The target is the ribonuclease P protein component from Propionibacteriales.

Target sequence: MLPGPRRLKRPSDFGTTVRRGSRAATPTVVVHVGRSNLQDPPEFTRVGFVVSKKVGNAVTRNRVKRRLRHLASDLASPFVTDVVVRALPAAASEPQRLGDDLRDAWSRAFTKAASC

Starting minibinder: NDFEEFLRAMNNIHYAAEAGDKKLYERRFKKFKKFAKRLAKKEPEDADFYTMMMEEMDDRREDFMAENA

The two are predicted to dock like this:
Amino acid sequence: MLPGPRRLKRPSDFGTTVRRGSRAATPTVVVHVGRSNLQDPPEFTRVGFVVSKKVGNAVTRNRVKRRLRHLASDLASPFVTDVVVRALPAAASEPQRLGDDLRDAWSRAFTKAASC
Amino acid sequence: NDFEEFLRAMNNIHYAAEAGDKKLYERRFKKFKKFAKRLAKKEPEDADFYTMMMEEMDDRREDFMAENA
């Protein structure tokens, strides 16, 4: 029941998800989804968030990160894996698009990841 | 290979943080940043990946320093 179980704590898992995962992009966010058959799967889907430095200063980036965490909490994970969400500069300048973009990228990335 | 070495470098920073060892953390973080910058130049098609990982590790460093001030 720790908030931590939903967070990608180990950097290698974060890096592997980005490098080896299935990717889907929108103008405001990119989503990377790990394989459906991870060798050592977590108990629950874990999500990591990173905000491009081009988005703005630390206050702005933290605000975007918090908003993405909230939006992602409503999204279903079709299978247990690791997910990384990266905010692009448009996430700050066009925040009204963020919810729809995240849902779109999330869905497409999971669909790609499921086709093993 | 360089990718697996890169992942290990990041995990070693993480392990220093779990130990609360600020001196070891800083030493490993400096090495990691040099390594990531070198790889970004060597593999320009993957520069965005290395930038993204440096951004993530910078965020983690801020948290670690705040917790261990």
């Amino acid at each position: 029941m720790l908030p931590g179980p939903r967070r990608l704590k180990r950097p290698s898992d974060f890096g592997t998800t980005v490098r080896r995962g299935s990717r889907a992009a929108t103008p405001t966010v990119v989503v990377h989804v790990g394989r459906s058959n991870l060798q050592d799967p977590p108990e629950f889907t874990r999500v990591g968030f990173v905000v491009s430095k081009k988005v703005g200063n630390a206050v702005t980036r933290n605000r975007v990160k918090r908003r993405l965490r909230h939006l992602a909490s409503d999204l279903a994970s079709p299978f247990v894996t690791d997910v990384v969400v990266r905010a692009l500069p448009a996430a700050a300048s066009e925040p009204q698009r963020l919810g729809d973009d995240l849902r779109d990228a999330w869905s497409r990335a999971f669909t790609k990841a499921a086709s093993c | 290979n360089d990718f697996e070495e890169f992942l290990r470098a990041m995990n070693n920073i993480h392990y220093a943080a779990e130990a609360g060892d600020k001196k070891l953390y800083e030493r490993r973080f400096k090495k990691f940043k040099k390594f990531a910058k070198r790889l970004a130049k060597k593999e320009p098609e993957d520069a965005d990946f290395y930038t993204m990982m440096m951004e993530e590790m910078d965020d983690r460093r801020e948290d670690f320093m705040a917790e261990n001030a």

All structures and binding outcomes here are computed, and none has been measured.

## Mutant 1: D46E/E56Y

D46E/E56Y is predicted to boost binding and becomes the running best. The binder's loop residue 46 keeps its salt bridge to target R19. In helix 3, E56 lies against target F14, whereas Y56 also reaches P11 and V50. A ring plausibly suits this nonpolar patch, but salt bridges also shift elsewhere, and neither substitution can be credited alone.

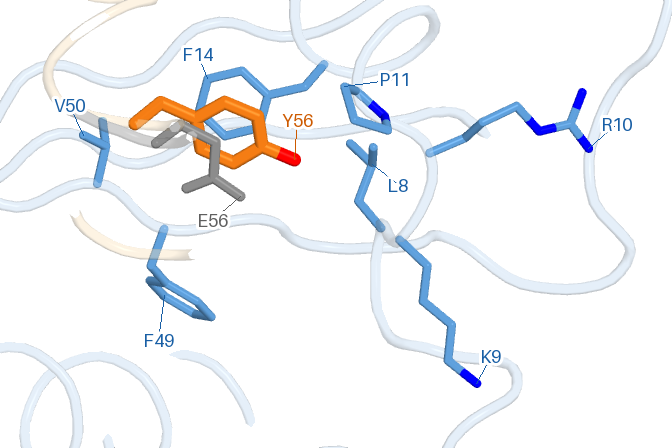
E56Y near target P11, F14 and V50, with the old side chain gray, the new one orange and target residues blue. Each close-up shows one of several predicted models, with close polar atoms joined by dashes; the text counts only contacts that most of the models share.

## Mutant 2: N11D

With N11D, the modelled interface improves, and the substitution is carried forward. In helix 1, both side chains touch target R10 and S12 and hydrogen-bond to the backbone and side chain of S12. The added negative charge probably complements R10 and favors those bonds.

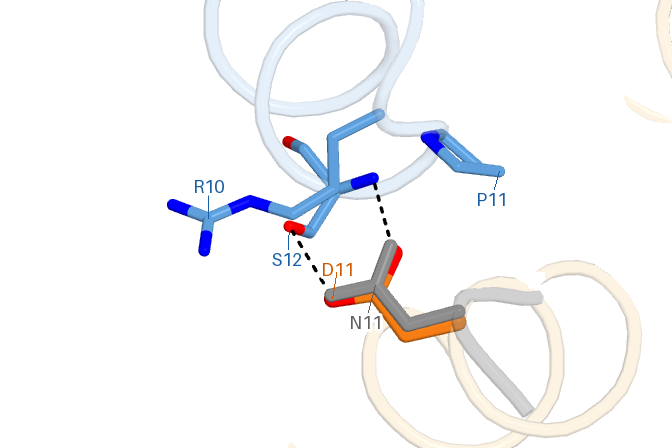
N11D beside target R10, P11 and S12.

## Mutant 3: L7F/D11R/H14F/Y56F

L7F/D11R/H14F/Y56F is expected to be a much weaker binder and is dropped. Binder F7 adds contact with target P11, binder F14 keeps it, and binder F56 trades target V50 for K9 and R10. Binder R11 loses the hydrogen bonds to target S12, a likely cost, though it is not isolated.

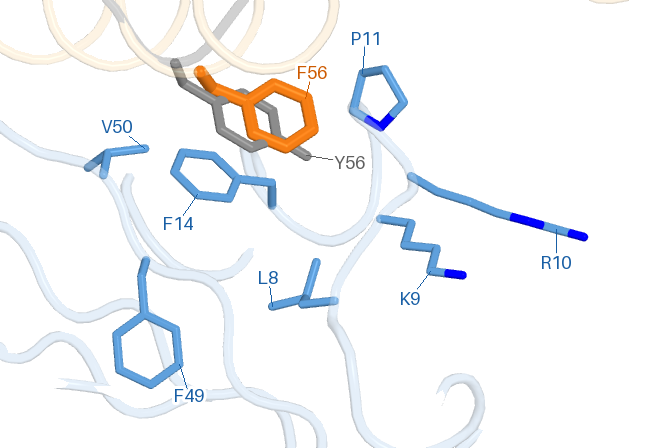
Y56F among target K9, R10, P11, F14 and V50.

## Mutant 4: E46Y

E46Y is predicted to be tolerated without a gain, so the running best stands. The binder's loop exchanges its salt bridge to target R19 for a tyrosine resting against that arginine, suggesting that either interaction can serve.

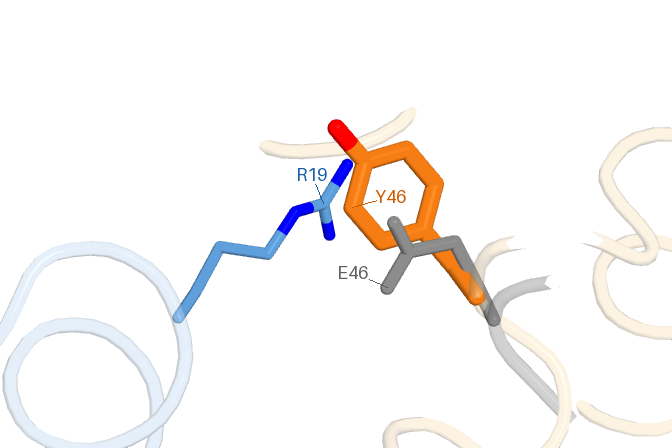
E46Y next to target R19.

## Mutant 5: D11L/D48E

D11L/D48E is predicted to diminish binding sharply and is discarded. In helix 3, binder E48 preserves the salt bridge to target R86. Binder L11, whose side chain cannot hydrogen-bond, only grazes target R10, P11 and S12, making it the likelier cause.

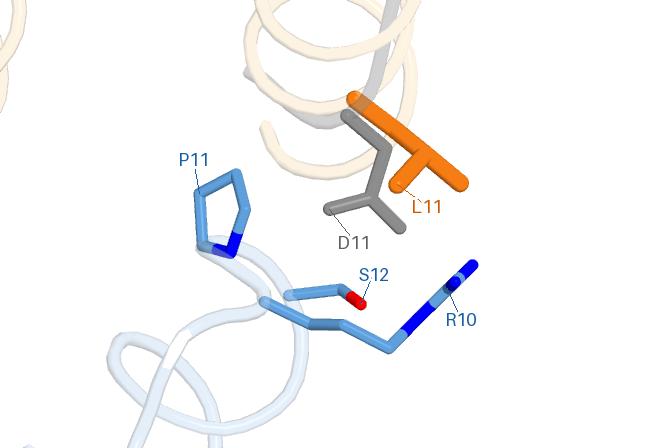
D11L facing target R10, P11 and S12.

## Mutant 6: D11N/F49R

D11N/F49R is far inferior by the score and is not kept. Binder N11 still bonds to target S12 but undoes an earlier favorable substitution. In helix 3, binder R49 loses the phenylalanine's contact with target G15 and bonds to the backbone of V18. Its positive charge beside target R19 may add to the penalty.

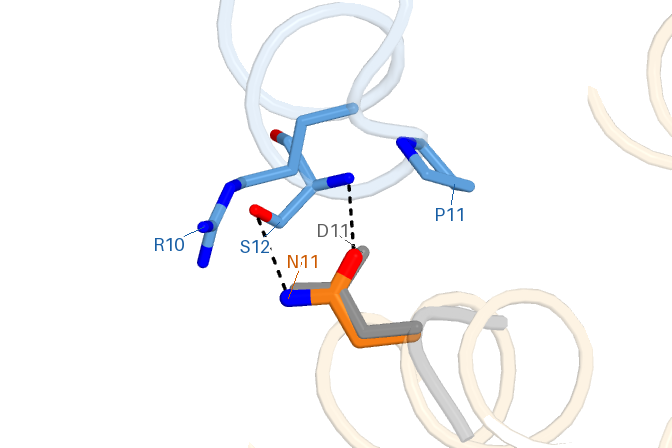
D11N alongside target R10, P11 and S12.

## Mutant 7: D59W/E62Y

With D59W/E62Y, the modelled interface deteriorates greatly, so neither substitution stays. These helix 3 positions give up salt bridges to target R61 and K65. Binder W59 bonds to the backbone of target V51 and touches A58, R61 and N62, while binder Y62 hardly reaches the target. Aromatic bulk appears a poor exchange for both acids beside this basic patch.

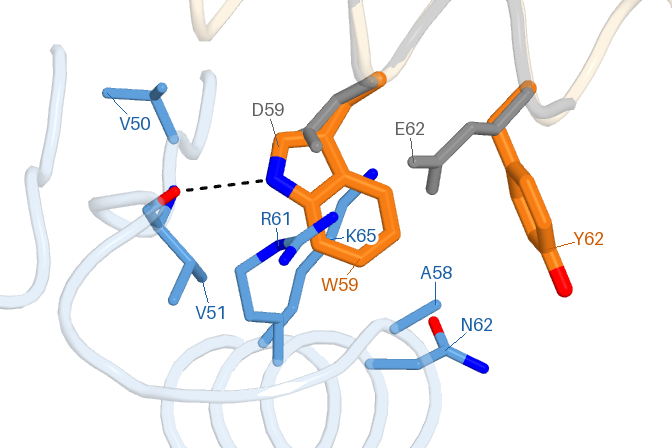
D59W/E62Y near target V51, A58, R61, N62 and K65.

## Mutant 8: M10W/Y15D/E43Y/D59Q

M10W/Y15D/E43Y/D59Q is predicted to be very damaging and is set aside. Binder W10, in helix 1, extends from target P11 to F14, while binder positions 15 and 43 remain peripheral. Binder Q59 replaces salt bridges with hydrogen bonds to the backbone of target F49 and V51. Contacts elsewhere with target G15, V50 and K53 are lost, perhaps because the tryptophan shifts the helices, but the cause is unresolved.

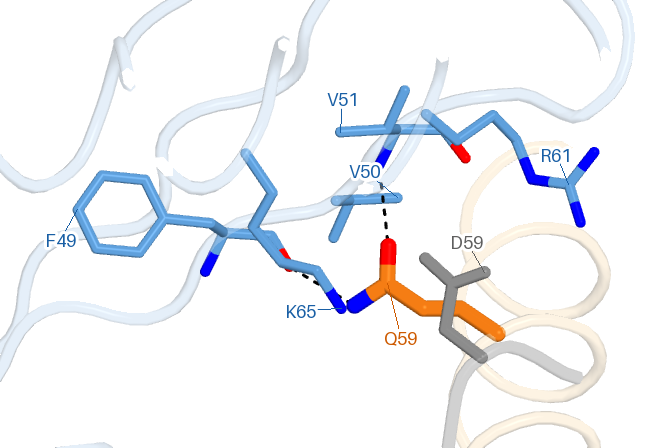
D59Q beside target F49, V51, R61 and K65.

## Mutant 9: F3Y/D11L/E46D/D63E

F3Y/D11L/E46D/D63E is expected to be a far weaker binder, leaving the running best in place. Binder Y3 keeps contact with target R19 but loses R20. Binder D46 still pairs with target R19, and binder E63 gains a salt bridge to target K65. Leucine at binder position 11 again forfeits the bonds to target S12, which plausibly outweighs that gain.

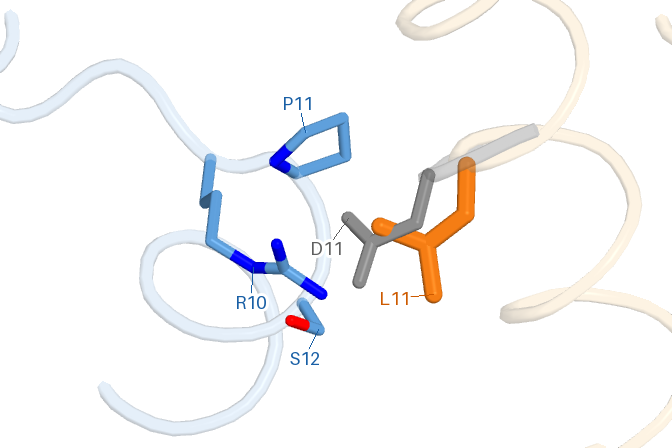
D11L near target R10, P11 and S12.

## Mutant 10: D11W/M57I

D11W/M57I is predicted to diminish binding substantially and is rejected. Binder W11 covers target R10, P11 and S12, keeping a bond to the serine's side chain but not its backbone. In helix 3, binder I57 loses the methionine's contact with target P11. Either loss could matter.

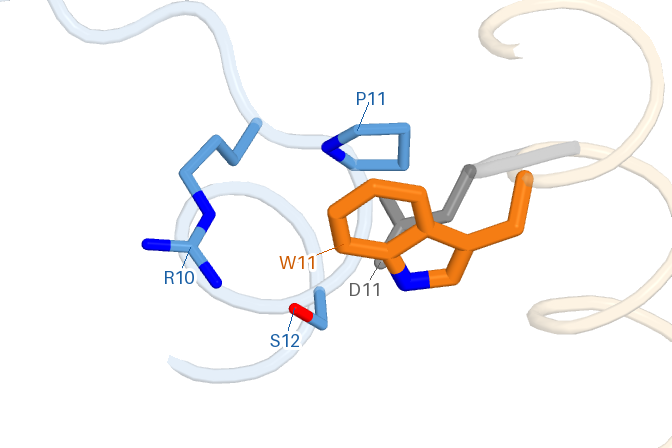
D11W against target R10, P11 and S12.

## Mutant 11: D48E/F49Y

D48E/F49Y is about equal by the score and is not adopted. Binder E48 maintains the salt bridge to target R86. Binder Y49 retains the ring's contacts with target G15, V18 and R19, and its new hydrogen bond to the G15 backbone brings no evident benefit.

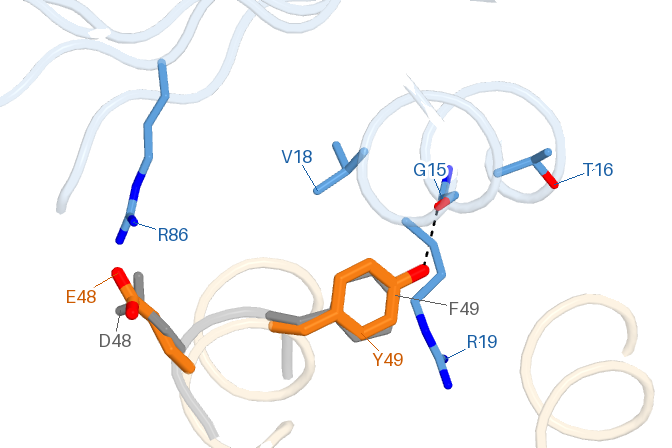
D48E/F49Y with target G15, V18, R19 and R86.

## Mutant 12: F3L/L7K/E46F/E55K

Under F3L/L7K/E46F/E55K, the modelled interface deteriorates severely, and the mutant is dropped. Binder L3 still touches target R19, but binder F46 loses the salt bridge to it. Binder K7 bonds to target T16 while bringing positive charge near R19. In helix 3, binder K55 abandons target S52, K53 and R86 and sits near K54. Repulsion from this basic surface is a reasonable explanation.

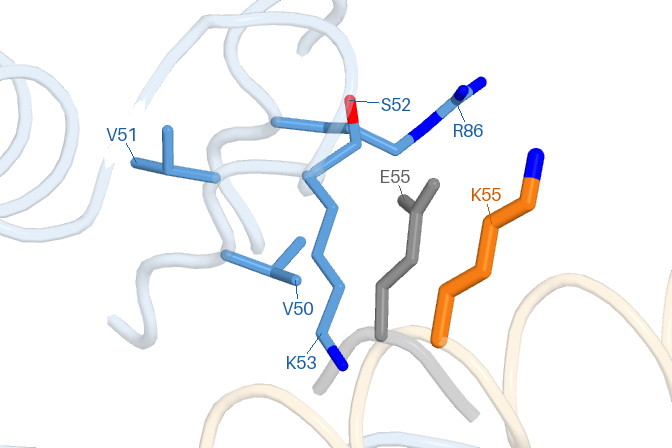
E55K near target S52, K53 and R86.

## Mutant 13: D48E/F49S/M52I/D59Q

D48E/F49S/M52I/D59Q, all in helix 3, is predicted to be advantageous and becomes the running best. The salt bridge from binder position 48 moves from target R86 to R23, and binder S49 replaces ring contacts with a hydrogen bond to target R19. Binder I52 trades target V50 for F14 while keeping V18 and R86.

Binder Q59 gives up its salt bridges to bond with the backbone of target F49 and V51, as binder D63 pairs with target K65. D48E and D59Q both appear in earlier mutants that brought no gain, so the benefit may come from the other substitutions or from the combination.

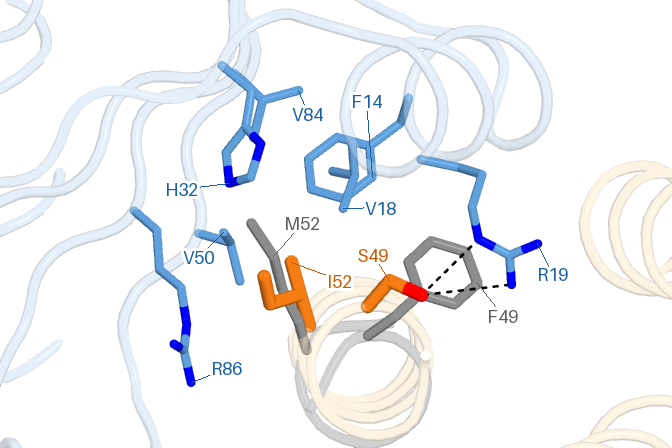
F49S/M52I among target F14, V18, R19, V50 and R86.

## Mutant 14: Y56E

The reversion Y56E is predicted to leave binding about unchanged, and the running best keeps Y56. Binder E56 touches target F14 but not P11 or V50, and binder Q59 loses its backbone hydrogen bonds. The contacts do not explain why this costs so little, but the tyrosine seems dispensable in this background.

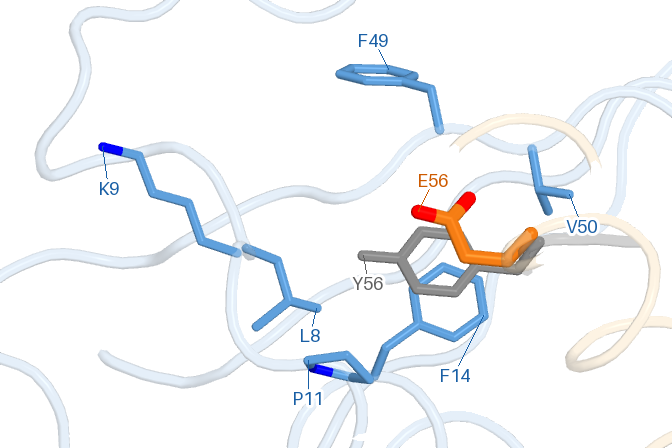
Y56E beside target P11, F14 and V50.

## Mutant 15: D58Y

D58Y is predicted to be tolerated, with no gain to carry forward. This helix 3 position loses its salt bridge to target K53 and makes no lasting contact in return, so that pairing probably contributes little.

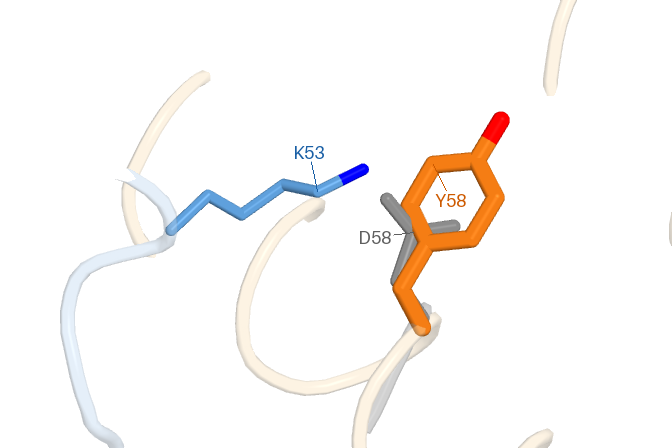
D58Y next to target K53.

## Mutant 16: D11N/H14W/Y56E/Q59M

With D11N/H14W/Y56E/Q59M, the modelled interface holds about level, and the running best stays. Binder N11 keeps the bonds to target S12 but loses R10, which binder W14 now touches. Binder E56 again withdraws from target P11 and V50, while binder M59 exchanges backbone hydrogen bonds for packing against target V50 and V51. The new contacts may offset the losses.

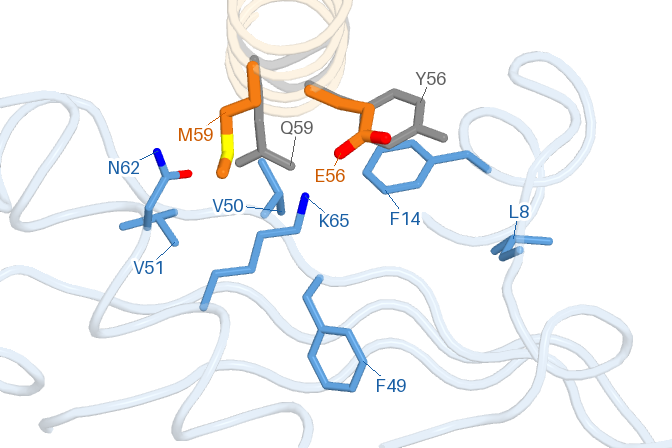
Y56E/Q59M near target F14, V50, V51 and K65.

## The overall best

Mutant 13 is the overall best and is expected to be a much stronger binder than the start. It carries N11D/D46E/D48E/F49S/M52I/E56Y/D59Q.

Final sequence: NDFEEFLRAMDNIHYAAEAGDKKLYERRFKKFKKFAKRLAKKEPEEAESYTIMMEYMDQRREDFMAENA

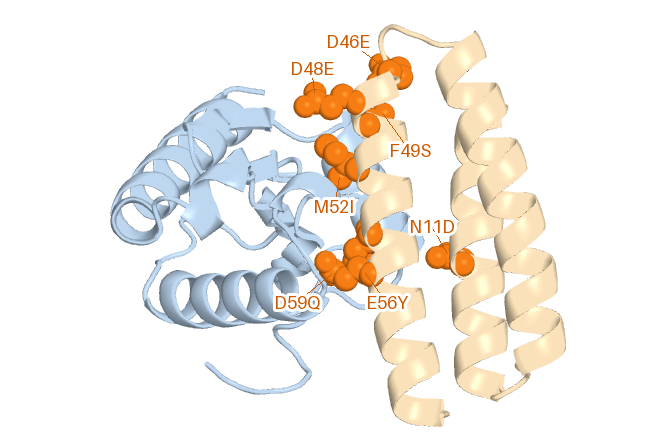
The final complex, with the target pale blue, the binder pale orange and side chains that differ from the start as orange spheres.

## What the target wants

The predictions favor a small hydrogen-bond acceptor at binder position 11, facing target S12. Aspartate is superior to asparagine by the score when compared directly. Every mutant with leucine, arginine or tryptophan there fares far worse, although each carries other substitutions.

The favored design covers target P11, F14, G15 and V18 with nonpolar side chains at binder positions 7, 10, 52, 53 and 57. Around them, binder acids at 46, 48, 55, 62 and 63 meet target R19, R23, R86, R61 and K65, respectively. Binder S49 and Q59 supply hydrogen bonds, though their value is seen only in combination. Binder positions 46, 56 and 58 are more permissive, each accepting either an acid or tyrosine.

The predictions argue against losing the bonds to target S12, replacing both binder acids at 59 and 62 with aromatics, or placing positive charge at binder positions 7, 49 and 55, close to the target's arginines and lysines.